Editing a nanobody against a nicotinamide-nucleotide amidohydrolase family protein

The target is a nicotinamide-nucleotide amidohydrolase family protein from Eubacteriales, with this sequence: MINVDIVKKLIDKKIRITTMESCTGGFLISSITDVEGASNITDGGFVTYSNKQKIAMGVSEETIKTYGVYSSETAAKMAEVCKIKMGSNIGIGVTGTLSNVDINNKDSVQGEVYFSIKYDEKPIVSKKINVPIDTRHEQKKFIVNSILKELDKLL

The starting nanobody, numbered sequentially along its chain, is: QVQLQESGGGLVQAGGSLRLSCAASGSLSNLDQIGWYRQAPGKQRELVAHSIDDDLIAYADSVKGRFTISRDNAKNTVYLQMNSLKPEDTAVYYCNAMRMTPPGTAYDYWGQGTQVTVSS

Computed backbone of the complex, before any changes:
């Protein structure tokens, strides 16, 4: 189980992590907290399901306006903001469109998901993944496993 | 520069099987994501199977249990095994690969496509 391996590494290395999630709706932090001992390495995460909530939590309105809410730049800002707010070593931001194009955001492309991982002062890692049409649950699982696989490469 | 070349398309009866191949001009290990898309006339291109390494695989709900993506890294080839084919599977099938470079620039590579036609 990749989440078990990751949480074990974080505990051993004394690395703290937090998340800011949109399209995954909390599945990422849930996968992390499924592992016994996760309270040693996280205080939790944020679910910012709307543009308004992202702005309220500190994601730059200018970033969203300039690059769109479904973009590498917004995912990167989400990662940076959550890391700073929680004083964590690692922040992860994830945003994208799963099944339906978001008519309220013209940058919405069905199945395109962006995530970013900021680890201490290291260069940010940003990825785009494509997700086939499926149930939201299966899409979220695939996205979370993809993020955890990228996180594992950094540990 | 990666070049992708599909093969194995053709005409097949409903209920039949077909195996598509996609040969890559470079190592598959240098590619972050590899997948198969399809496009029927008048429809948007749809991702049907996606592979991130051998152990992160996703399928569109419409093809689950019927299609299988696999890799042969030694041959730099990706396969799509298509079983229990339906007329609705008729489309041009495209092989796609994506390479990511820091800080997050995505480079997409597309094959020319191969026609799959499923007759009743």
């Amino acid at each position: 189980m990749i989440n078990v391996d990751i949480v074990k590494k974080l505990i051993d290395k004394k690395i703290r992590i937090t998340t800011m999630e949109s399209c995954t709706g909390g599945f990422l932090i849930s996968s992390i907290t499924d592992v016994e001992g996760a309270s040693n390495i996280t205080d939790g995460g944020f679910v910012t399901y709307s543009n308004k909530q992202k702005i309220a939590m500190g994601v730059s309105e200018e970033t969203i306006k300039t690059y769109g809410v479904y973009s590498s730049e917004t995912a990167a800002k989400m990662a940076e903001v959550c890391k700073i707010k929680m004083g964590s070593n690692i922040g992860i931001g994830v945003t994208g469109t799963l099944s339906n194009v978001d008519i309220n955001n013209k940058d919405s492309v069905q199945g395109e998901v962006y995530f970013s991982i900021k680890y201490d002062e290291k260069p940010i890692v940003s990825k785009k993944i494509n997700v086939p049409i499926d149930t939201r649950h299966e899409q979220k699982k695939f996205i979370v496993n993809s993020i955890l696989k990228e996180l594992d490469k950094l540990l | 520069q990666v070049q992708l070349q599909e093969s194995g398309g053709g005409l097949v009866q409903a209920g039949g099987s077909l195996r598509l191949s996609c040969a890559a001009s470079g190592s598959l290990s240098n590619l972050d994501q590899i997948g198969w898309y399809r496009q029927a006339p008048g429809k948007q291109r749809e991702l049907v199977a996606h592979s991130i390494d051998d152990d992160l695989i996703a399928y569109a709900d419409s093809v689950k249990g019927r299609f299988t993506i696999s890799r042969d890294n030694a041959k730099n080839t990706v396969y799509l095994q298509m079983n229990s084919l339906k007329p609705e599977d008729t489309a041009v099938y495209y092989c796609n690969a994506m390479r990511m470079t820091p800080p997050g620039t995505a480079y997409d590579y597309w094959g020319q496509g191969t026609q799959v036609t499923v007759s009743s």

Every structure and binding outcome described here comes from computation, not from measurement.

The first mutant combines D32F in CDR1 with I57Y in CDR2, and computed binding goes down sharply from the baseline, the starting design. The binder's Asp32 forms a salt bridge with target Lys127, which phenylalanine cannot replace, while its Ile57 only grazes target Phe142. The mutant has no reliable predicted placement, and neither edit can be blamed separately.

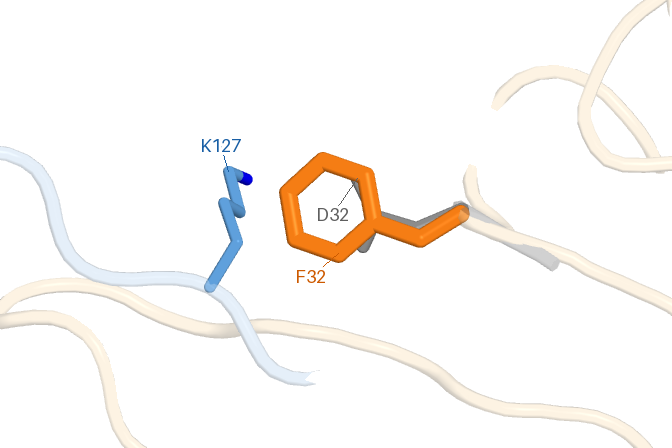
D32F near target Lys127, overlaid on the baseline pose, with the old side chain gray, the new one orange and target residues blue. Only one of the repeated predictions is pictured each time, with dashes for its possible hydrogen bonds; the text goes by what most predictions agree on, which may be fewer bonds.

M98I, in CDR3, ranks far worse. The binder's Met98 lies at the fringe of target Lys128 and Asn130, and with the stiffer, branched isoleucine the model cannot settle on a complex. Such light contacts do not explain so large a loss.

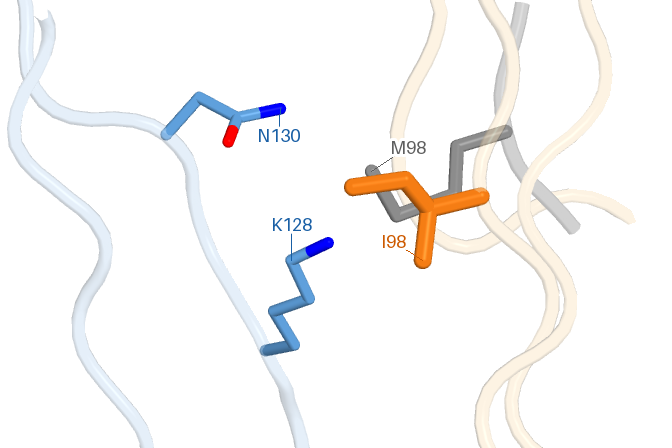
M98I beside target Lys128 and Asn130.

Pairing M98R with G104A, both in CDR3, is predicted to be very harmful. Arginine brings a positive charge near target Lys128, and alanine restricts the loop where the binder's Gly104 brushes target Ser72 and Ser126. Either change could account for the mutant's uncertain placement.

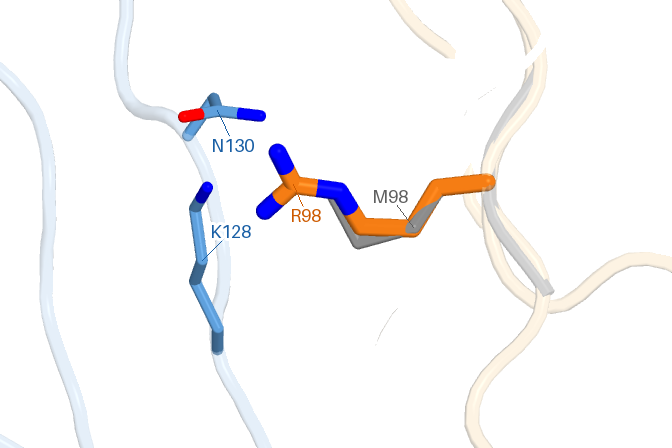
M98R near target Lys128 and Asn130, overlaid on the baseline pose.

The mutant with I34V in CDR1 and M100Y in CDR3 comes out far behind in the prediction. The binder's Ile34 has no consistent contact with the target, whereas its Met100 rests against target Lys127 and Lys128. No dependable complex emerges, so the effects of trimming one side chain and enlarging the other cannot be separated.

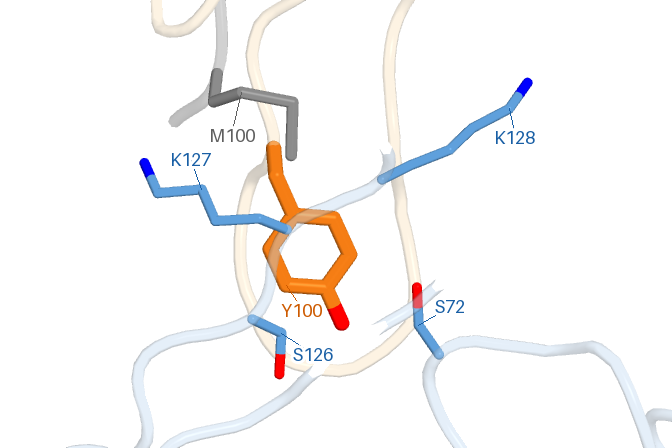
M100Y with target Ser72, Ser126, Lys127 and Lys128.

With D32S and I57L, computed binding falls steeply. Leucine grazes target Phe142 just as isoleucine does, but serine gives up the salt bridge to target Lys127. The binder shifts, and its Gln33 loses a hydrogen bond to the backbone of target Lys128. Both mutants lacking Asp32 fare badly, suggesting that its charge matters, although both also alter position 57.

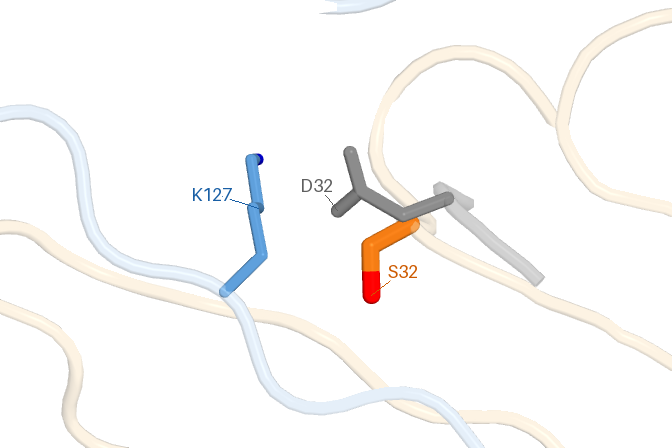
D32S beside target Lys127.

L56S in CDR2, together with G104Q, ranks much worse. The binder's Leu56 lies against Asn145, Ser146 and Lys149 on a target helix, a surface that small, polar serine would cover poorly. Glutamine meanwhile adds bulk to CDR3. The model finds no convincing arrangement, and either edit may be responsible.

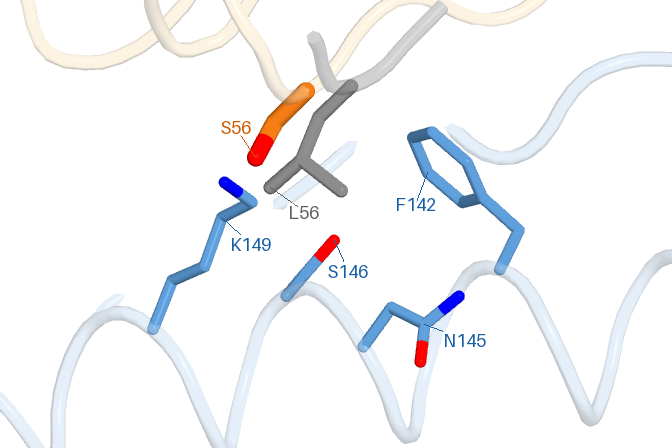
L56S with target Phe142, Asn145, Ser146 and Lys149.

D108E, in CDR3, is predicted to bind far more weakly. The binder's Asp108 makes only glancing contact with target Lys128, and glutamate keeps the charge while reaching a little farther. Nevertheless the complex becomes uncertain, for no reason evident in the contacts.

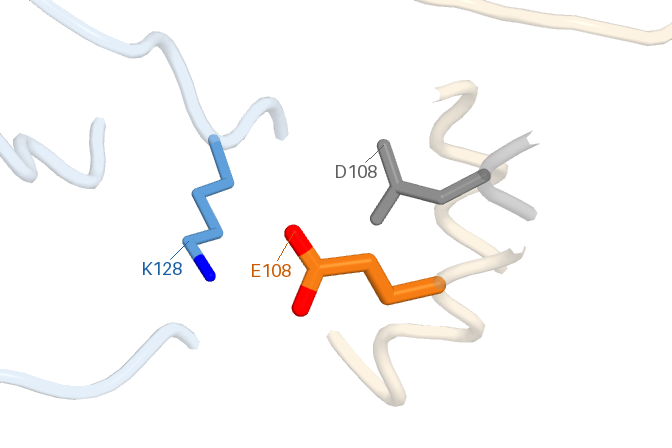
D108E beside target Lys128.

G104K alone also puts the design far behind in the prediction, with no trustworthy placement. Alanine, glutamine and lysine at this binder position have now all appeared in poor mutants, though only lysine is tested separately. The loop may need glycine's small size or backbone freedom near target Ser72 and Ser126.

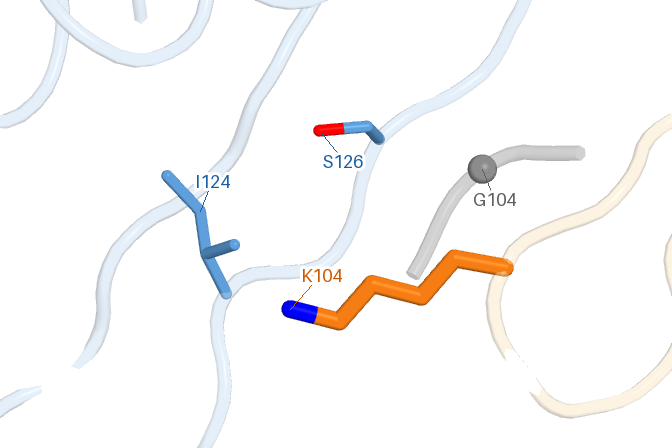
G104K near target Ile124 and Ser126, overlaid on the baseline pose.

I52V, in CDR2, ranks better. Valine keeps the hydrophobic contact with target Phe142 using one carbon fewer. Elsewhere, the binder's Asp108 gains a salt bridge with target Lys128 and its Gln44 a hydrogen bond to the backbone of target Asn105, while its His50 loses one to the backbone of target Asn130. The smaller side chain may let the surfaces settle together differently. This mutant becomes the baseline.

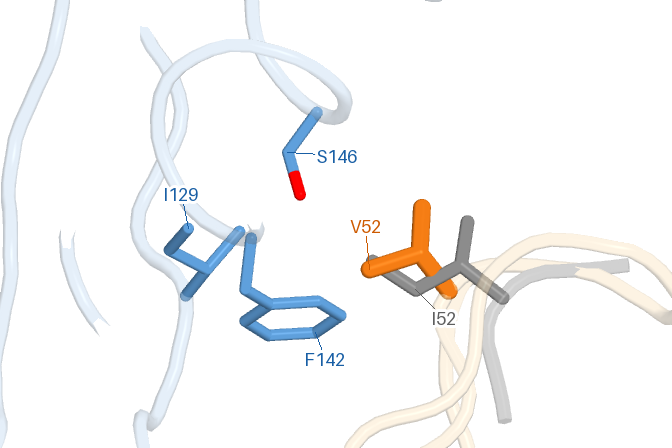
I52V with target Ile129, Phe142 and Ser146.

The next mutant adds H50T in CDR2 and M98I, and computed binding goes up substantially. In the baseline, the binder's His50 touches target Asn130 and Phe142, while the smaller threonine sits against target Pro132 and Phe142. At binder position 98, methionine's contact with target Lys128 gives way to isoleucine's lighter touch on Lys128 and Asn130.

The hydrogen bonds rearrange as well. The binder's Gln33 switches from the backbone of target Lys128 to that of Asn130, and framework Tyr37 also bonds to that asparagine, while the bond from the binder's Gln44 disappears. Removing the histidine ring plausibly opens access to target Asn130. However, H50T is never tested alone, and M98I ranks far worse in the starting design, so the gain belongs to the pair in this setting. Both edits join I52V in the baseline.

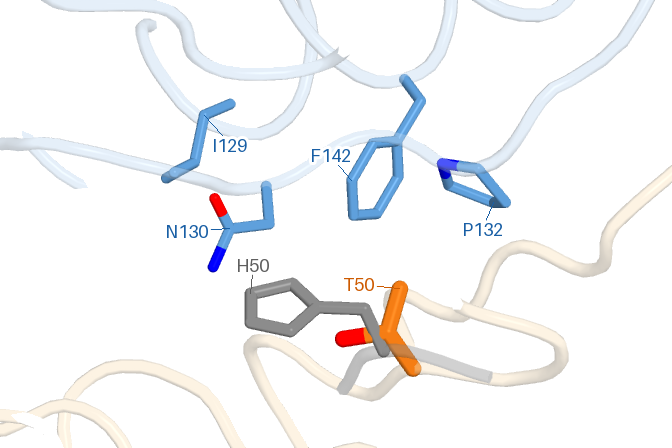
H50T with target Ile129, Asn130, Pro132 and Phe142.

P103S, in CDR3, is predicted to be harmless but no improvement, and is not kept. Proline and serine both merely skim target Ser126. The binder's Ala106 loses contact with target Lys128, apparently at little cost.

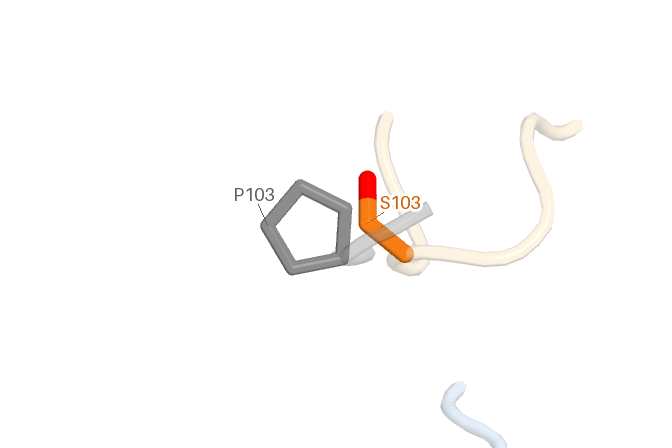
P103S, with no target residue close enough to be drawn.

P103E likewise ranks about level with the baseline and is set aside. Glutamate makes no lasting target contact, and the backbone of the binder's Gly104 loses its hydrogen bond to target Ser72. Tolerance of both substitutions suggests that side chain 103 contributes little in this design.

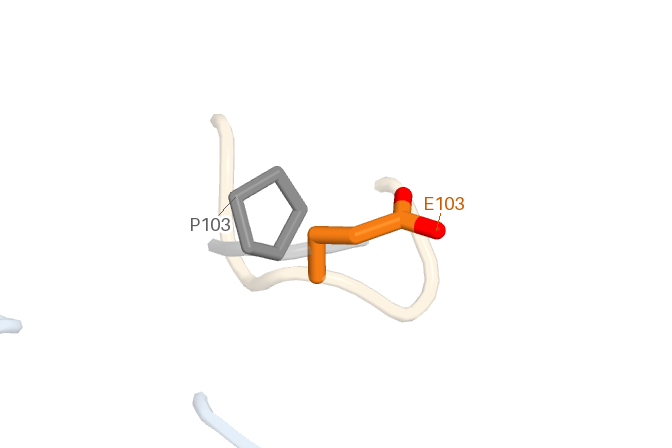
P103E, with no target residue near enough to show.

L56W is predicted to bind much more weakly. The binder's Leu56 now spans target Phe142, Asn145, Ser146 and Lys149. Tryptophan keeps Asn145 and Lys149 and reaches target Ile2, but abandons Phe142 and Ser146. The binder's Asp53 also trades its salt bridge with target Lys149 for one with Lys153, and comes close to the like charge of target Glu150. The large ring probably fits the helix poorly and displaces its neighbors.

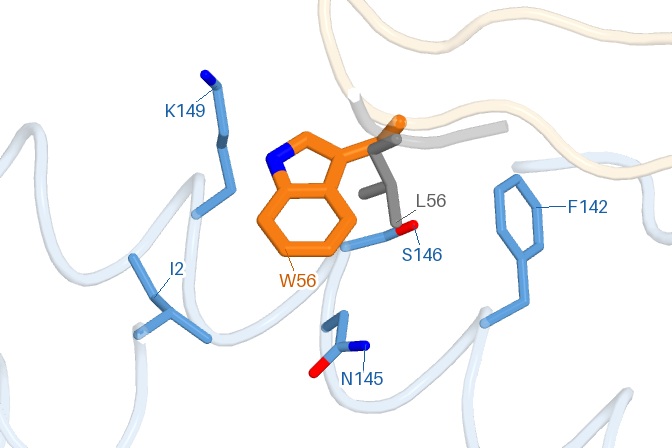
L56W with target Ile2, Phe142, Asn145, Ser146 and Lys149.

Combining Q33L in CDR1 with L56T proves very harmful in the prediction, leaving the complex ill defined. The binder's Gln33 lies along target Ile129 and Asn130, and a leucine side chain cannot hydrogen-bond to the latter's backbone. Threonine offers the target helix less hydrophobic surface than Leu56 does. The two costs cannot be told apart, but every replacement tried at position 56 is consistent with a need for leucine's size and shape.

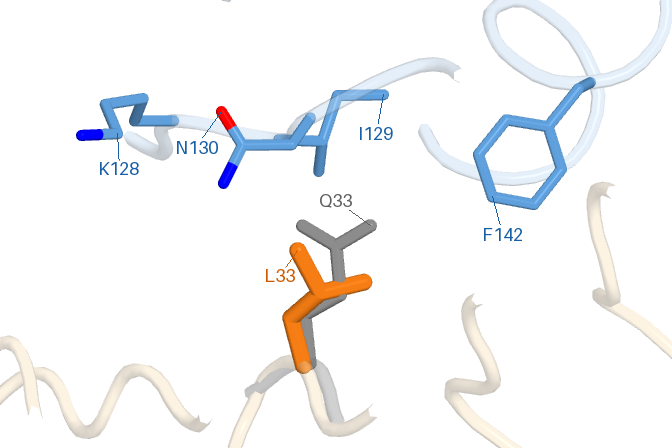
Q33L near target Lys128, Ile129, Asn130 and Phe142, overlaid on the baseline pose.

M100Y on its own leaves computed binding about unchanged and is not adopted. Tyrosine preserves methionine's contacts with target Lys127 and Lys128 and adds a hydrogen bond to the Lys128 backbone. The binder's Gly104 and Ala106 lose their links to target Ser72 and Lys128, respectively, perhaps cancelling the gain. Because the baseline has changed, this does not prove that I34V caused the earlier loss.

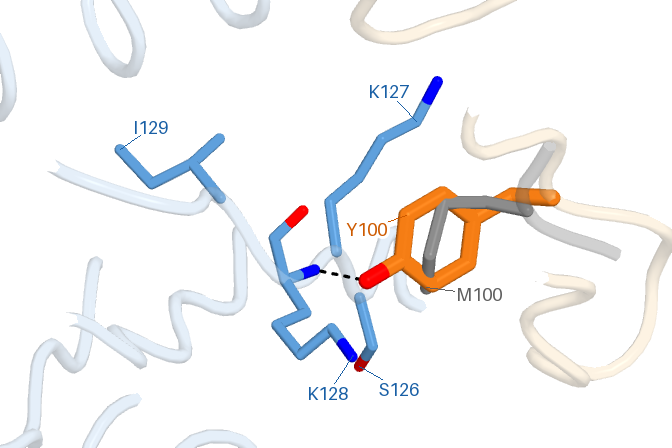
M100Y with target Ser126, Lys127, Lys128 and Ile129.

The best design carries H50T, I52V and M98I. It ranks far better than the start and has a confidently predicted interface. Its sequence is: QVQLQESGGGLVQAGGSLRLSCAASGSLSNLDQIGWYRQAPGKQRELVATSVDDDLIAYADSVKGRFTISRDNAKNTVYLQMNSLKPEDTAVYYCNAIRMTPPGTAYDYWGQGTQVTVSS

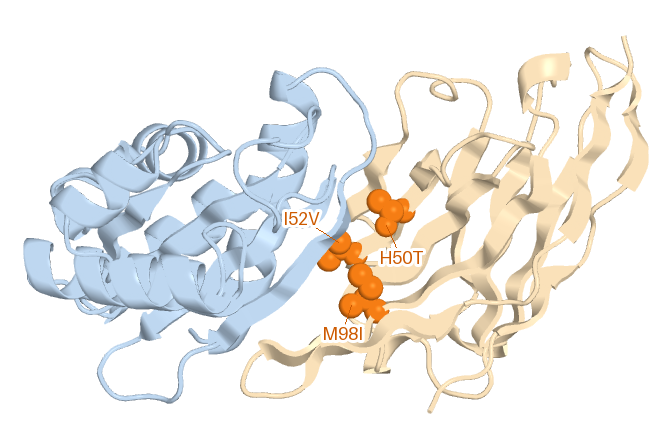
The final complex, with the target pale blue, the binder pale orange and the side chains that differ from the start as orange spheres.

The predictions favor a binder that covers both the target strand from Ser126 to Val131 and the helix bearing Phe142. Compact side chains suit the area around target Phe142 and Pro132: valine at binder position 52, threonine at 50 (tested together with isoleucine at 98) and the unchanged Ala58. Leucine at 56 fits along the helix. Target Asn130 takes hydrogen bonds from the binder's Gln33 and Tyr37, with framework Leu47 alongside. Acidic binder residues meet the target's lysines, pairing Asp32 with Lys127, Asp108 with Lys128, and Asp53 and Asp55 with Lys149, while the binder's Lys64, never varied, pairs with target Asp134.

Binder position 103 tolerates serine or glutamate, and position 100 tolerates tyrosine, without predicted gain. The predictions argue against tryptophan at 56 and, in the starting design, against lysine at 104, glutamate at 108 or isoleucine at 98 alone. Less certainly, because the edits come in pairs, they discourage small polar residues at 56 and the loss of Asp32 or Gln33.